The target was the RNA-binding protein Aflv_0099 from Bacillota: MSYEKVAQAKQIVVGTKQTVRALKDGNVKEVVVAEDADVAVIEKVVKAANDRNVPILKVDSTKKLGKACGIDVGAAAVAIIR

The starting nanobody, numbered sequentially along its chain, was: EVQLVESGGRLVRTGGSLRLSCAASGFTSSIRAMGWFRQAPGKEREVVAAIFIRDGMTWHADFVKGRFTISRDNAKNTVYLQMNSLKPEDTAVYYCAARAILGPLLYYMYWGQGTQVTVSS

The predicted pose of the binder on its target:
């Protein structure tokens, strides 16, 4: 389950802007995006990941994704770092 | 850097109770959440419960709801897992984990070495 991948990941970057920067730096293993997030926000992450052939995992809830990250706010996108 | 030390795992009978403890040391001010995971032989590690440090909110997996309770001692950087109504399927190595912030929106997961819980019939 993709939430558990985030919850167990050793190193993550939280947030759409930070995920895009991490993708450009070339150290991202996988990206997780929440489908209930604003499409305009997610679109930038999806494009950056696709341009670099980084897998995209989709989950249904920003609230649950933030919880999987270990933070008390929602997360629209998370980068799992190599 | 954060170090986590679990204790309290042992053999108990079905229906019994057990409390696990996890003490955090090192750069504990970076910790944003702590939790418990478990891994049974031949199975994937799964999250059991979590507590969020800032607001004290807790979360428990459905398979332990009503039986296990995570709590925290604010003064000691220690979290507990109270395990009641134990079943043989709860047999696993239980790991304490902490999610820490290391930079702007950069988070890292620290793990303890695990404590064995065995529930006999």
């Amino acid at each position: 389950m993709s939430y558990e991948k985030v919850a167990q990941a050793k190193q993550i970057v939280v947030g759409t802007k930070q995920t895009v920067r991490a993708l450009k730096d070339g150290n991202v293993k996988e990206v997780v995006v929440a489908e209930d997030a604003d499409v305009a926000v997610i679109e930038k992450v999806v494009k950056a990941a696709n341009d670099r052939n980084v897998p995209i995992l989709k989950v249904d809830s920003t609230k649950k994704l933030g919880k999987a990250c270990g933070i008390d706010v929602g997360a629209a996108a998370v980068a799992i770092i190599r | 850097e954060v170090q986590l030390v679990e204790s309290g795992g042992r053999l108990v009978r079905t229906g019994g109770s057990l409390r696990l403890s996890c003490a955090a040391s090192g750069f504990t001010s970076s910790i944003r959440a702590m939790g418990w995971f478990r891994q049974a032989p031949g199975k994937e590690r799964e999250v059991v419960a979590a507590i969020f440090i800032r607001d004290g909110m807790t979360w428990h997996a459905d398979f332990v709801k009503g039986r296990f309770t995570i709590s925290r001692d604010n003064a000691k950087n220690t979290v507990y897992l109270q395990m009641n109504s134990l079943k043989p399927e709860d047999t696993a190595v239980y790991y304490c984990a902490a999610r820490a912030i290391l930079g702007p929106l950069l988070y890292y997961m620290y793990w303890g070495q695990g404590t064995q819980v065995t529930v006999s019939s």

All structures and binding outcomes were computer predictions, not measurements.

Trial 1 put threonine in place of Leu106 and serine in place of Tyr107 in the binder's CDR3 loop. Predicted binding was weaker, and the starting sequence remained the working design. Leu106 had rested against target Gln11, while Tyr107 had shared a backbone hydrogen bond with target Ile12 and covered Ile12, Val14 and Ile71. The variant could not be placed reliably, perhaps because small polar residues left this hydrophobic patch bare.

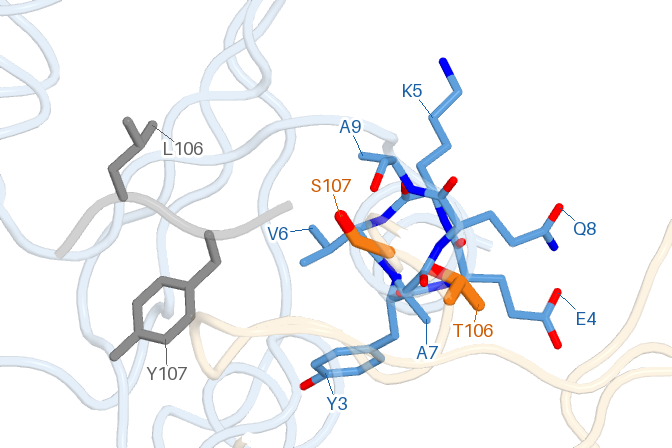
Thr106 and Ser107 overlaid on the earlier pose near target residues Tyr3 to Ala9, with old side chains gray, new ones orange and the target blue. Here and below, any dashes link polar atoms that lie close in one sampled model; some don't hold up in repeat predictions, and the text doesn't count them.

In trial 2, leucine in place of Met109 in CDR3 was predicted to boost binding and entered the working design. Leucine kept methionine's packing and backbone hydrogen bond with target Lys10 and also reached Gln8 and Ala9, suggesting that its branched shape fitted better. Elsewhere, binder Met57 gained contact with target Lys67, and binder Arg99 stopped packing against target Cys69.

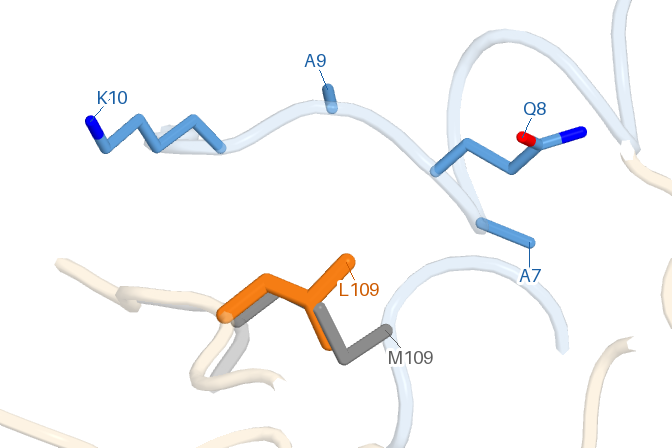
Leucine in place of Met109, beside target Gln8, Ala9 and Lys10.

Trial 3 combined tyrosine in place of Met57 in CDR2 with phenylalanine in place of Arg99 in CDR3. The variant was expected to be a much weaker binder and had no dependable pose. Met57 had touched target Lys67, and Arg99 had hydrogen-bonded to the target backbone at Val6, Ala7, Ala9 and Cys69. A phenyl ring cannot donate such bonds, although either change could have contributed.

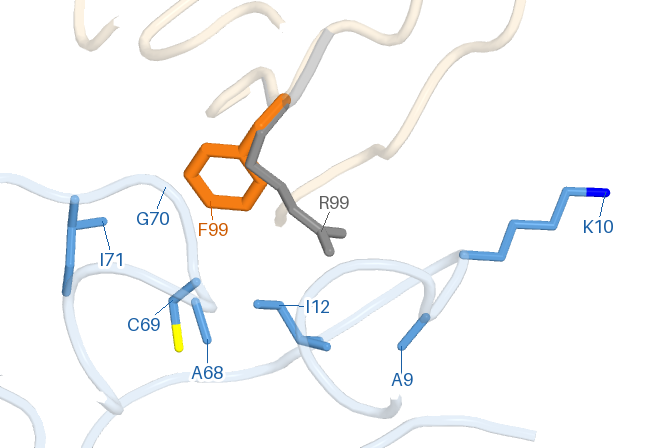
Phenylalanine in place of Arg99, overlaid on the earlier pose near target Ala9, Ile12 and Cys69.

Tryptophan in place of Tyr107, in trial 4, was predicted to diminish binding sharply. Tyrosine had fitted against target Ile12, Val14 and Ile71, whereas the variant's placement was uncertain. The larger double ring may have been too bulky there.

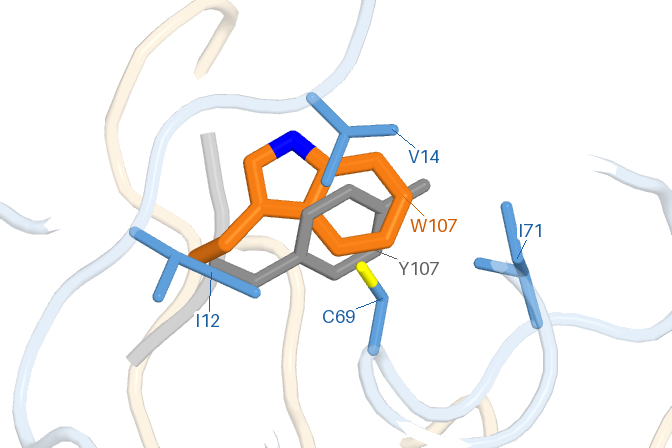
Tryptophan in place of Tyr107, with target Ile12, Val14 and Ile71.

Trial 5, with aspartate in place of Tyr108 in CDR3, left predicted binding about the same and was not carried forward. Tyrosine had leaned on target Lys10 and Gln11; aspartate touched only Gln11 but hydrogen-bonded to it. Binder Leu109 gained backbone bonding to target Lys10, and binder Trp111 met target Gln8, so gains and losses may have balanced.

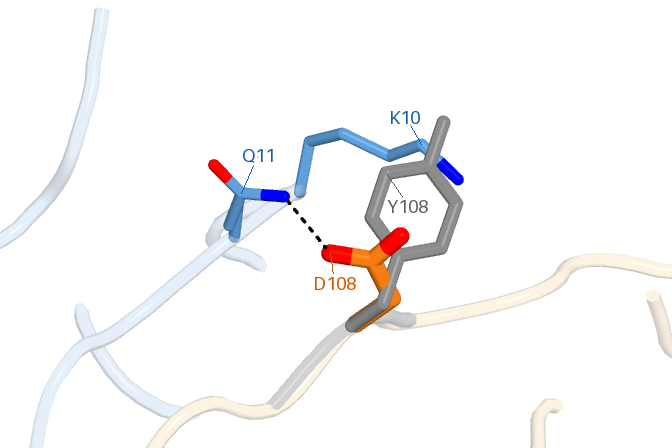
Aspartate in place of Tyr108, beside target Lys10 and Gln11.

Trial 6 introduced leucine in place of Phe52 and histidine in place of Arg54, both in CDR2. The pair was far inferior by the score, with no trustworthy pose. Phe52 had lain across target Lys67, Gly70 and Ile71, while Arg54 had only grazed Asp72. Losing the flat ring was a plausible cause, but was not tested alone.

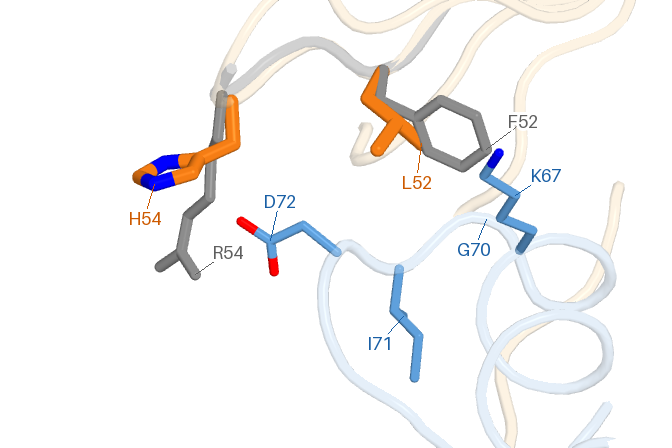
Leu52 and His54 overlaid on the earlier pose near target Lys67, Gly70, Ile71 and Asp72.

In trial 7, glycine in place of Leu105 in CDR3 was expected to enhance affinity greatly, and it joined the working design. The backbone hydrogen bond with target Val14 persisted, while leucine's packing against Val14 and Gln18 disappeared. The contacts alone did not explain the gain; glycine may have relieved crowding or backbone strain.

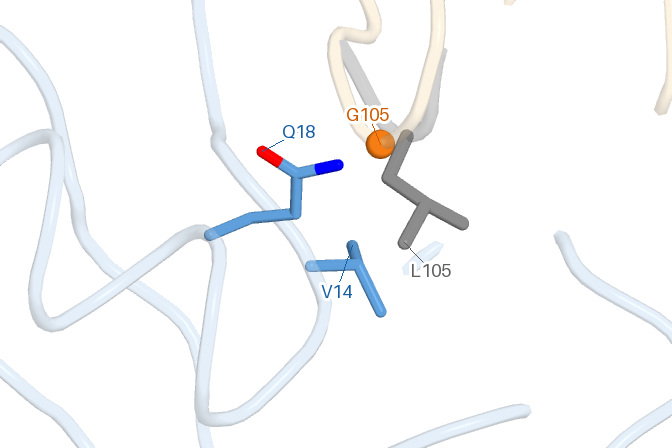
Glycine in place of Leu105, beside target Val14 and Gln18.

Trial 8 paired isoleucine in place of Phe52 with threonine in place of Leu109. Predicted binding was much weaker, and the complex was poorly defined. These side chains, which branch close to the backbone, may have failed to reproduce the fit of Phe52 around target Gly70 or of Leu109 along target Gln8 to Lys10.

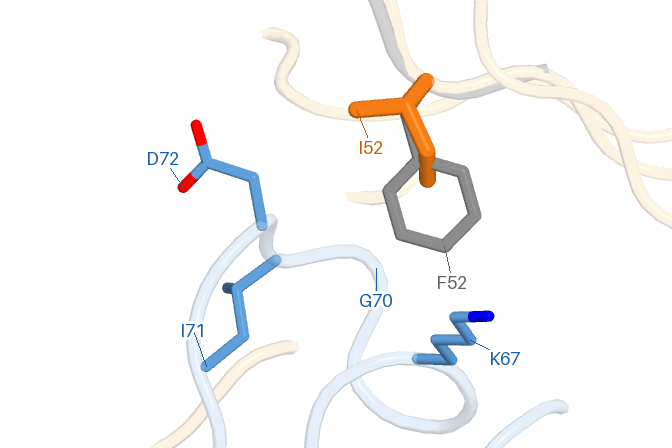
Isoleucine in place of Phe52, overlaid on the earlier pose near target Lys67, Gly70 and Ile71.

With proline in place of Tyr108, the trial 9 variant was expected to be a far weaker binder. Proline only brushed target Lys10 and Gln11, where tyrosine had packed. Its rigid ring probably also strained a segment in which both neighbours bonded to the target backbone.

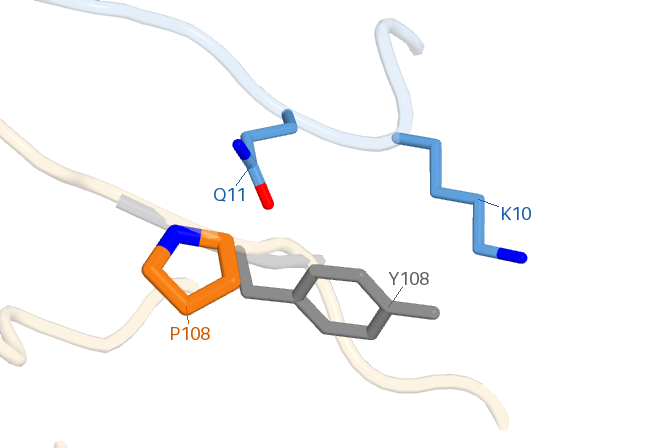
Proline in place of Tyr108, beside target Lys10 and Gln11.

Phenylalanine in place of Tyr107, in trial 10, was about equal by the score and was not adopted. It preserved the backbone bond to target Ile12 and the packing against Ile12, Val14 and Ile71, although binder Met57 lost contact with target Lys67. The tyrosine hydroxyl therefore appeared dispensable.

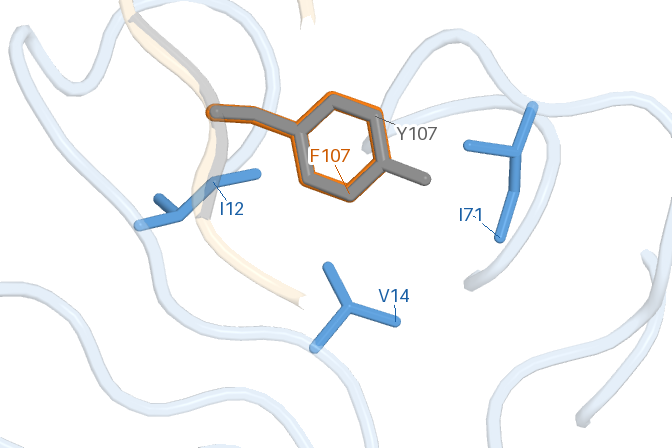
Phenylalanine in place of Tyr107, with target Ile12, Val14 and Ile71.

Trial 11 put glutamine in place of Arg99 and phenylalanine in place of Tyr107. Together they were expected to reduce affinity severely, and no reliable pose emerged. Because Phe107 alone had been neutral, the loss pointed to position 99. Shorter, uncharged glutamine probably could not bridge the backbone carbonyls of target Val6, Ala7 and Ala9 as arginine had.

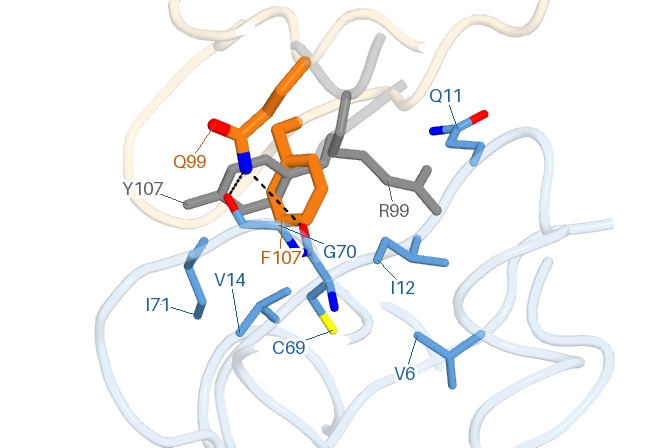
Gln99 and Phe107, with target Val6, Ile12, Val14 and Cys69.

In trial 12, isoleucine in place of Thr28 in CDR1 made little difference to predicted binding and was not kept. Neither residue touched the target consistently.

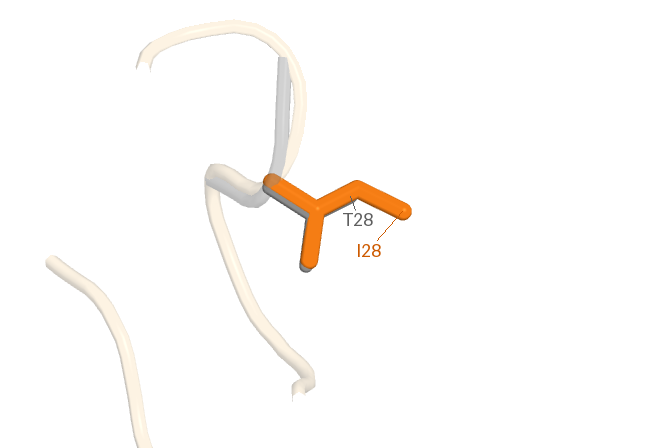
Isoleucine in place of Thr28, with no target residue near enough to draw.

Tyrosine in place of Gly105, in trial 13, was predicted to diminish binding greatly. Glycine had bonded to the backbone of target Val14, but the variant could not be positioned with confidence. As with leucine, a bulky side chain seemed to suit this site poorly.

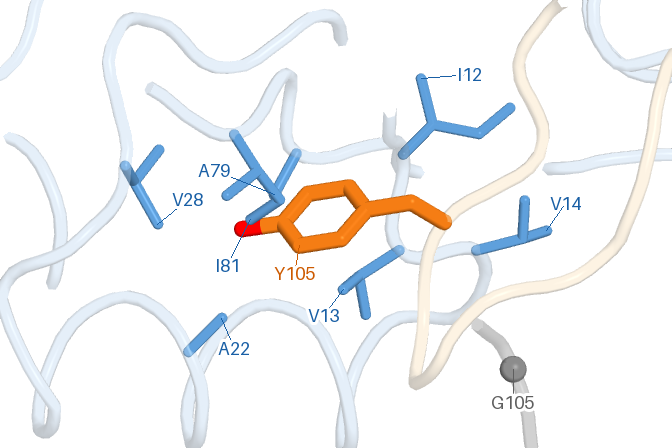
Tyrosine in place of Gly105, overlaid on the earlier pose near target Ile12, Val13 and Val14.

Trial 14 tested glutamine in place of Leu106. Expected affinity was essentially unchanged, and leucine stayed. Glutamine gave up the packing against target Gln11 and only skimmed Ile12 and Val13, suggesting that this packing contributed little.

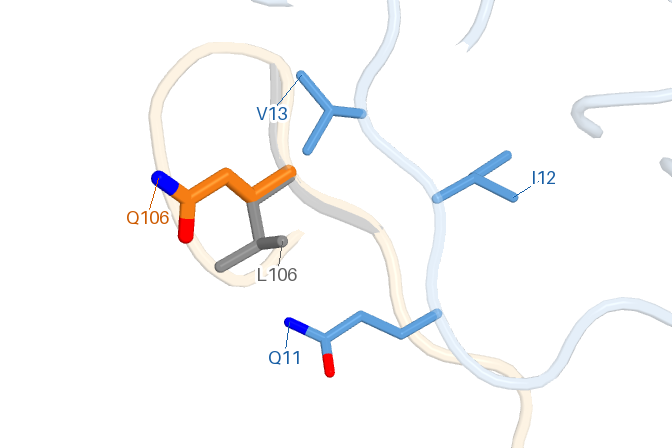
Glutamine in place of Leu106, near target Gln11, Ile12 and Val13.

Trial 15, with glycine in place of Arg54 and methionine in place of Arg99, was far inferior by the score and yielded no credible pose. Arg54 had scarcely reached target Asp72, whereas Arg99 had made side-chain hydrogen bonds to the target backbone that methionine cannot form. Their loss was the likelier cause, though the changes were not separated.

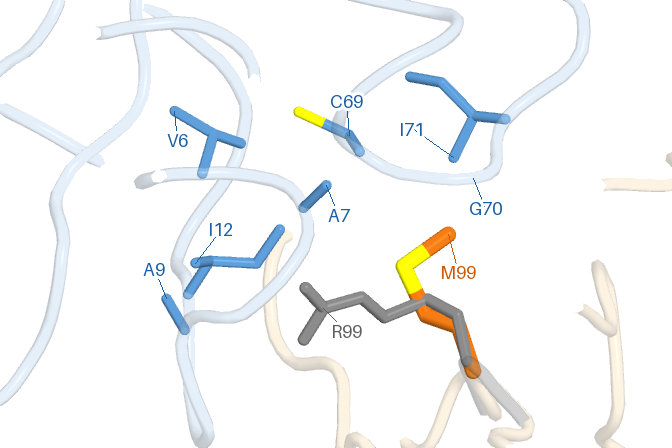
Methionine in place of Arg99, overlaid on the earlier pose near target Val6, Ala7 and Ala9.

Trial 16 combined serine in place of Asp55 in CDR2 with glutamine in place of Tyr108. The variant was expected to be a stronger binder and became the working design. Asp55 had held a like charge near target Asp72 with little contact, whereas serine hydrogen-bonded to that residue. Gln108 exchanged packing against target Lys10 and Gln11 for a hydrogen bond to Gln11. Either change, or both, could have supplied the gain.

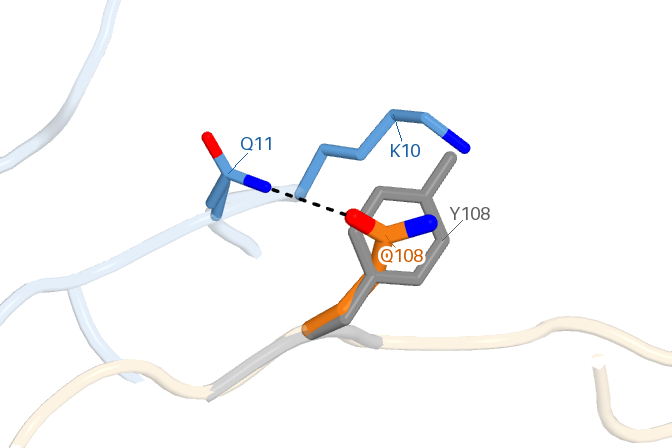
Glutamine in place of Tyr108, beside target Lys10 and Gln11.

Lysine in place of Arg54, in trial 17, was comparable by the score and was not retained. Both positively charged side chains made only glancing contact with target Asp72.

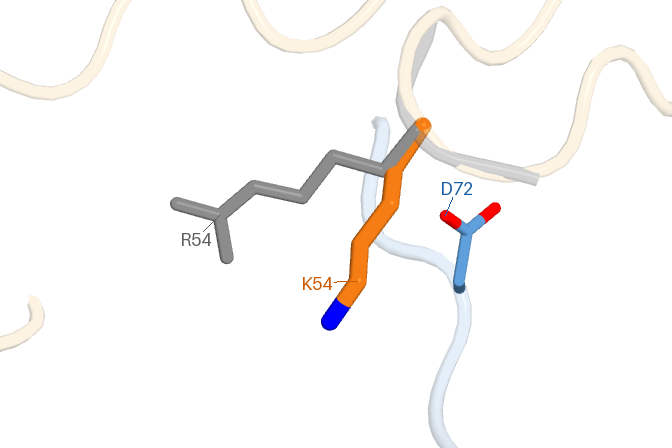
Lysine in place of Arg54, near target Asp72.

In trial 18, phenylalanine in place of Leu106 left predicted binding about level, so the working design stood. The ring rested against target Gln11 as leucine had, and binder Gln108 gained packing against target Lys10 and Gln11 without evident benefit.

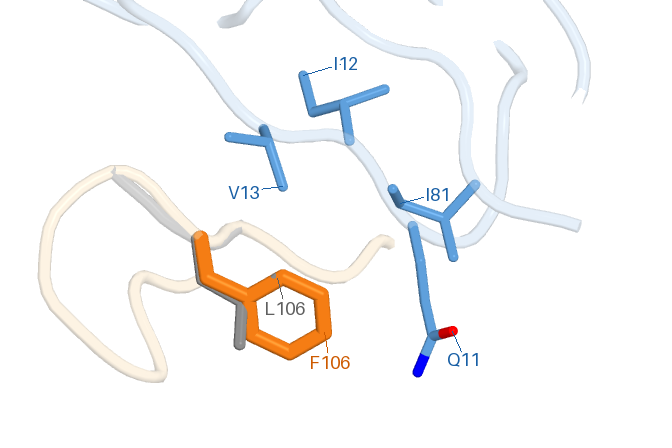
Phenylalanine in place of Leu106, near target Gln11, Val13 and Ile81.

The best design overall came from trial 16 and carried Ser55, Gly105, Gln108 and Leu109. It had a confidently modelled interface and was predicted to bind far more strongly than the start. Its sequence was: EVQLVESGGRLVRTGGSLRLSCAASGFTSSIRAMGWFRQAPGKEREVVAAIFIRSGMTWHADFVKGRFTISRDNAKNTVYLQMNSLKPEDTAVYYCAARAILGPGLYQLYWGQGTQVTVSS

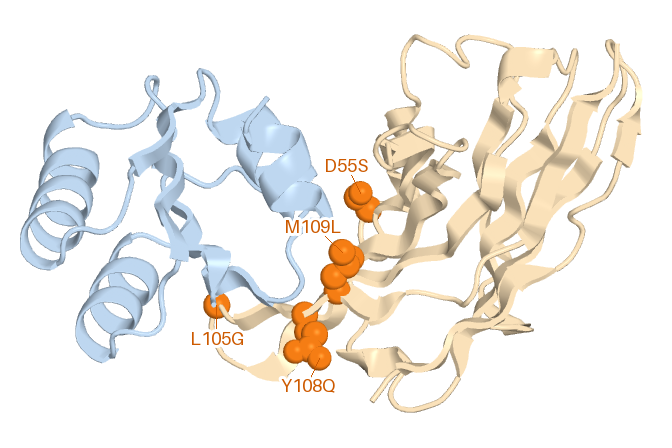
The final complex, with the target pale blue, the binder pale orange and side chains that differ from the start as orange spheres.

Overall, the predictions favored a binder whose CDR3 paired backbone to backbone with target Val14, Ile12 and Lys10 through positions 105, 107 and 109. This segment did best with glycine at 105, tyrosine or phenylalanine at 107 over the hydrophobic patch, and leucine at 109. Around it, the favored design kept Arg99 bonded to the target backbone, Phe52 over target Gly70, and framework Phe37, Arg45 and Val47 against the target helix spanning Glu4 to Gln8. Neutral hydrogen-bonding side chains at 55 and 108, facing target Asp72 and Gln11, were favored as a pair, while 28, 54 and 106 tolerated the single changes tried. The predictions argued against bulk at 105, tryptophan at 107 and proline at 108, and, on the evidence of paired changes, against replacing Arg99 or Phe52.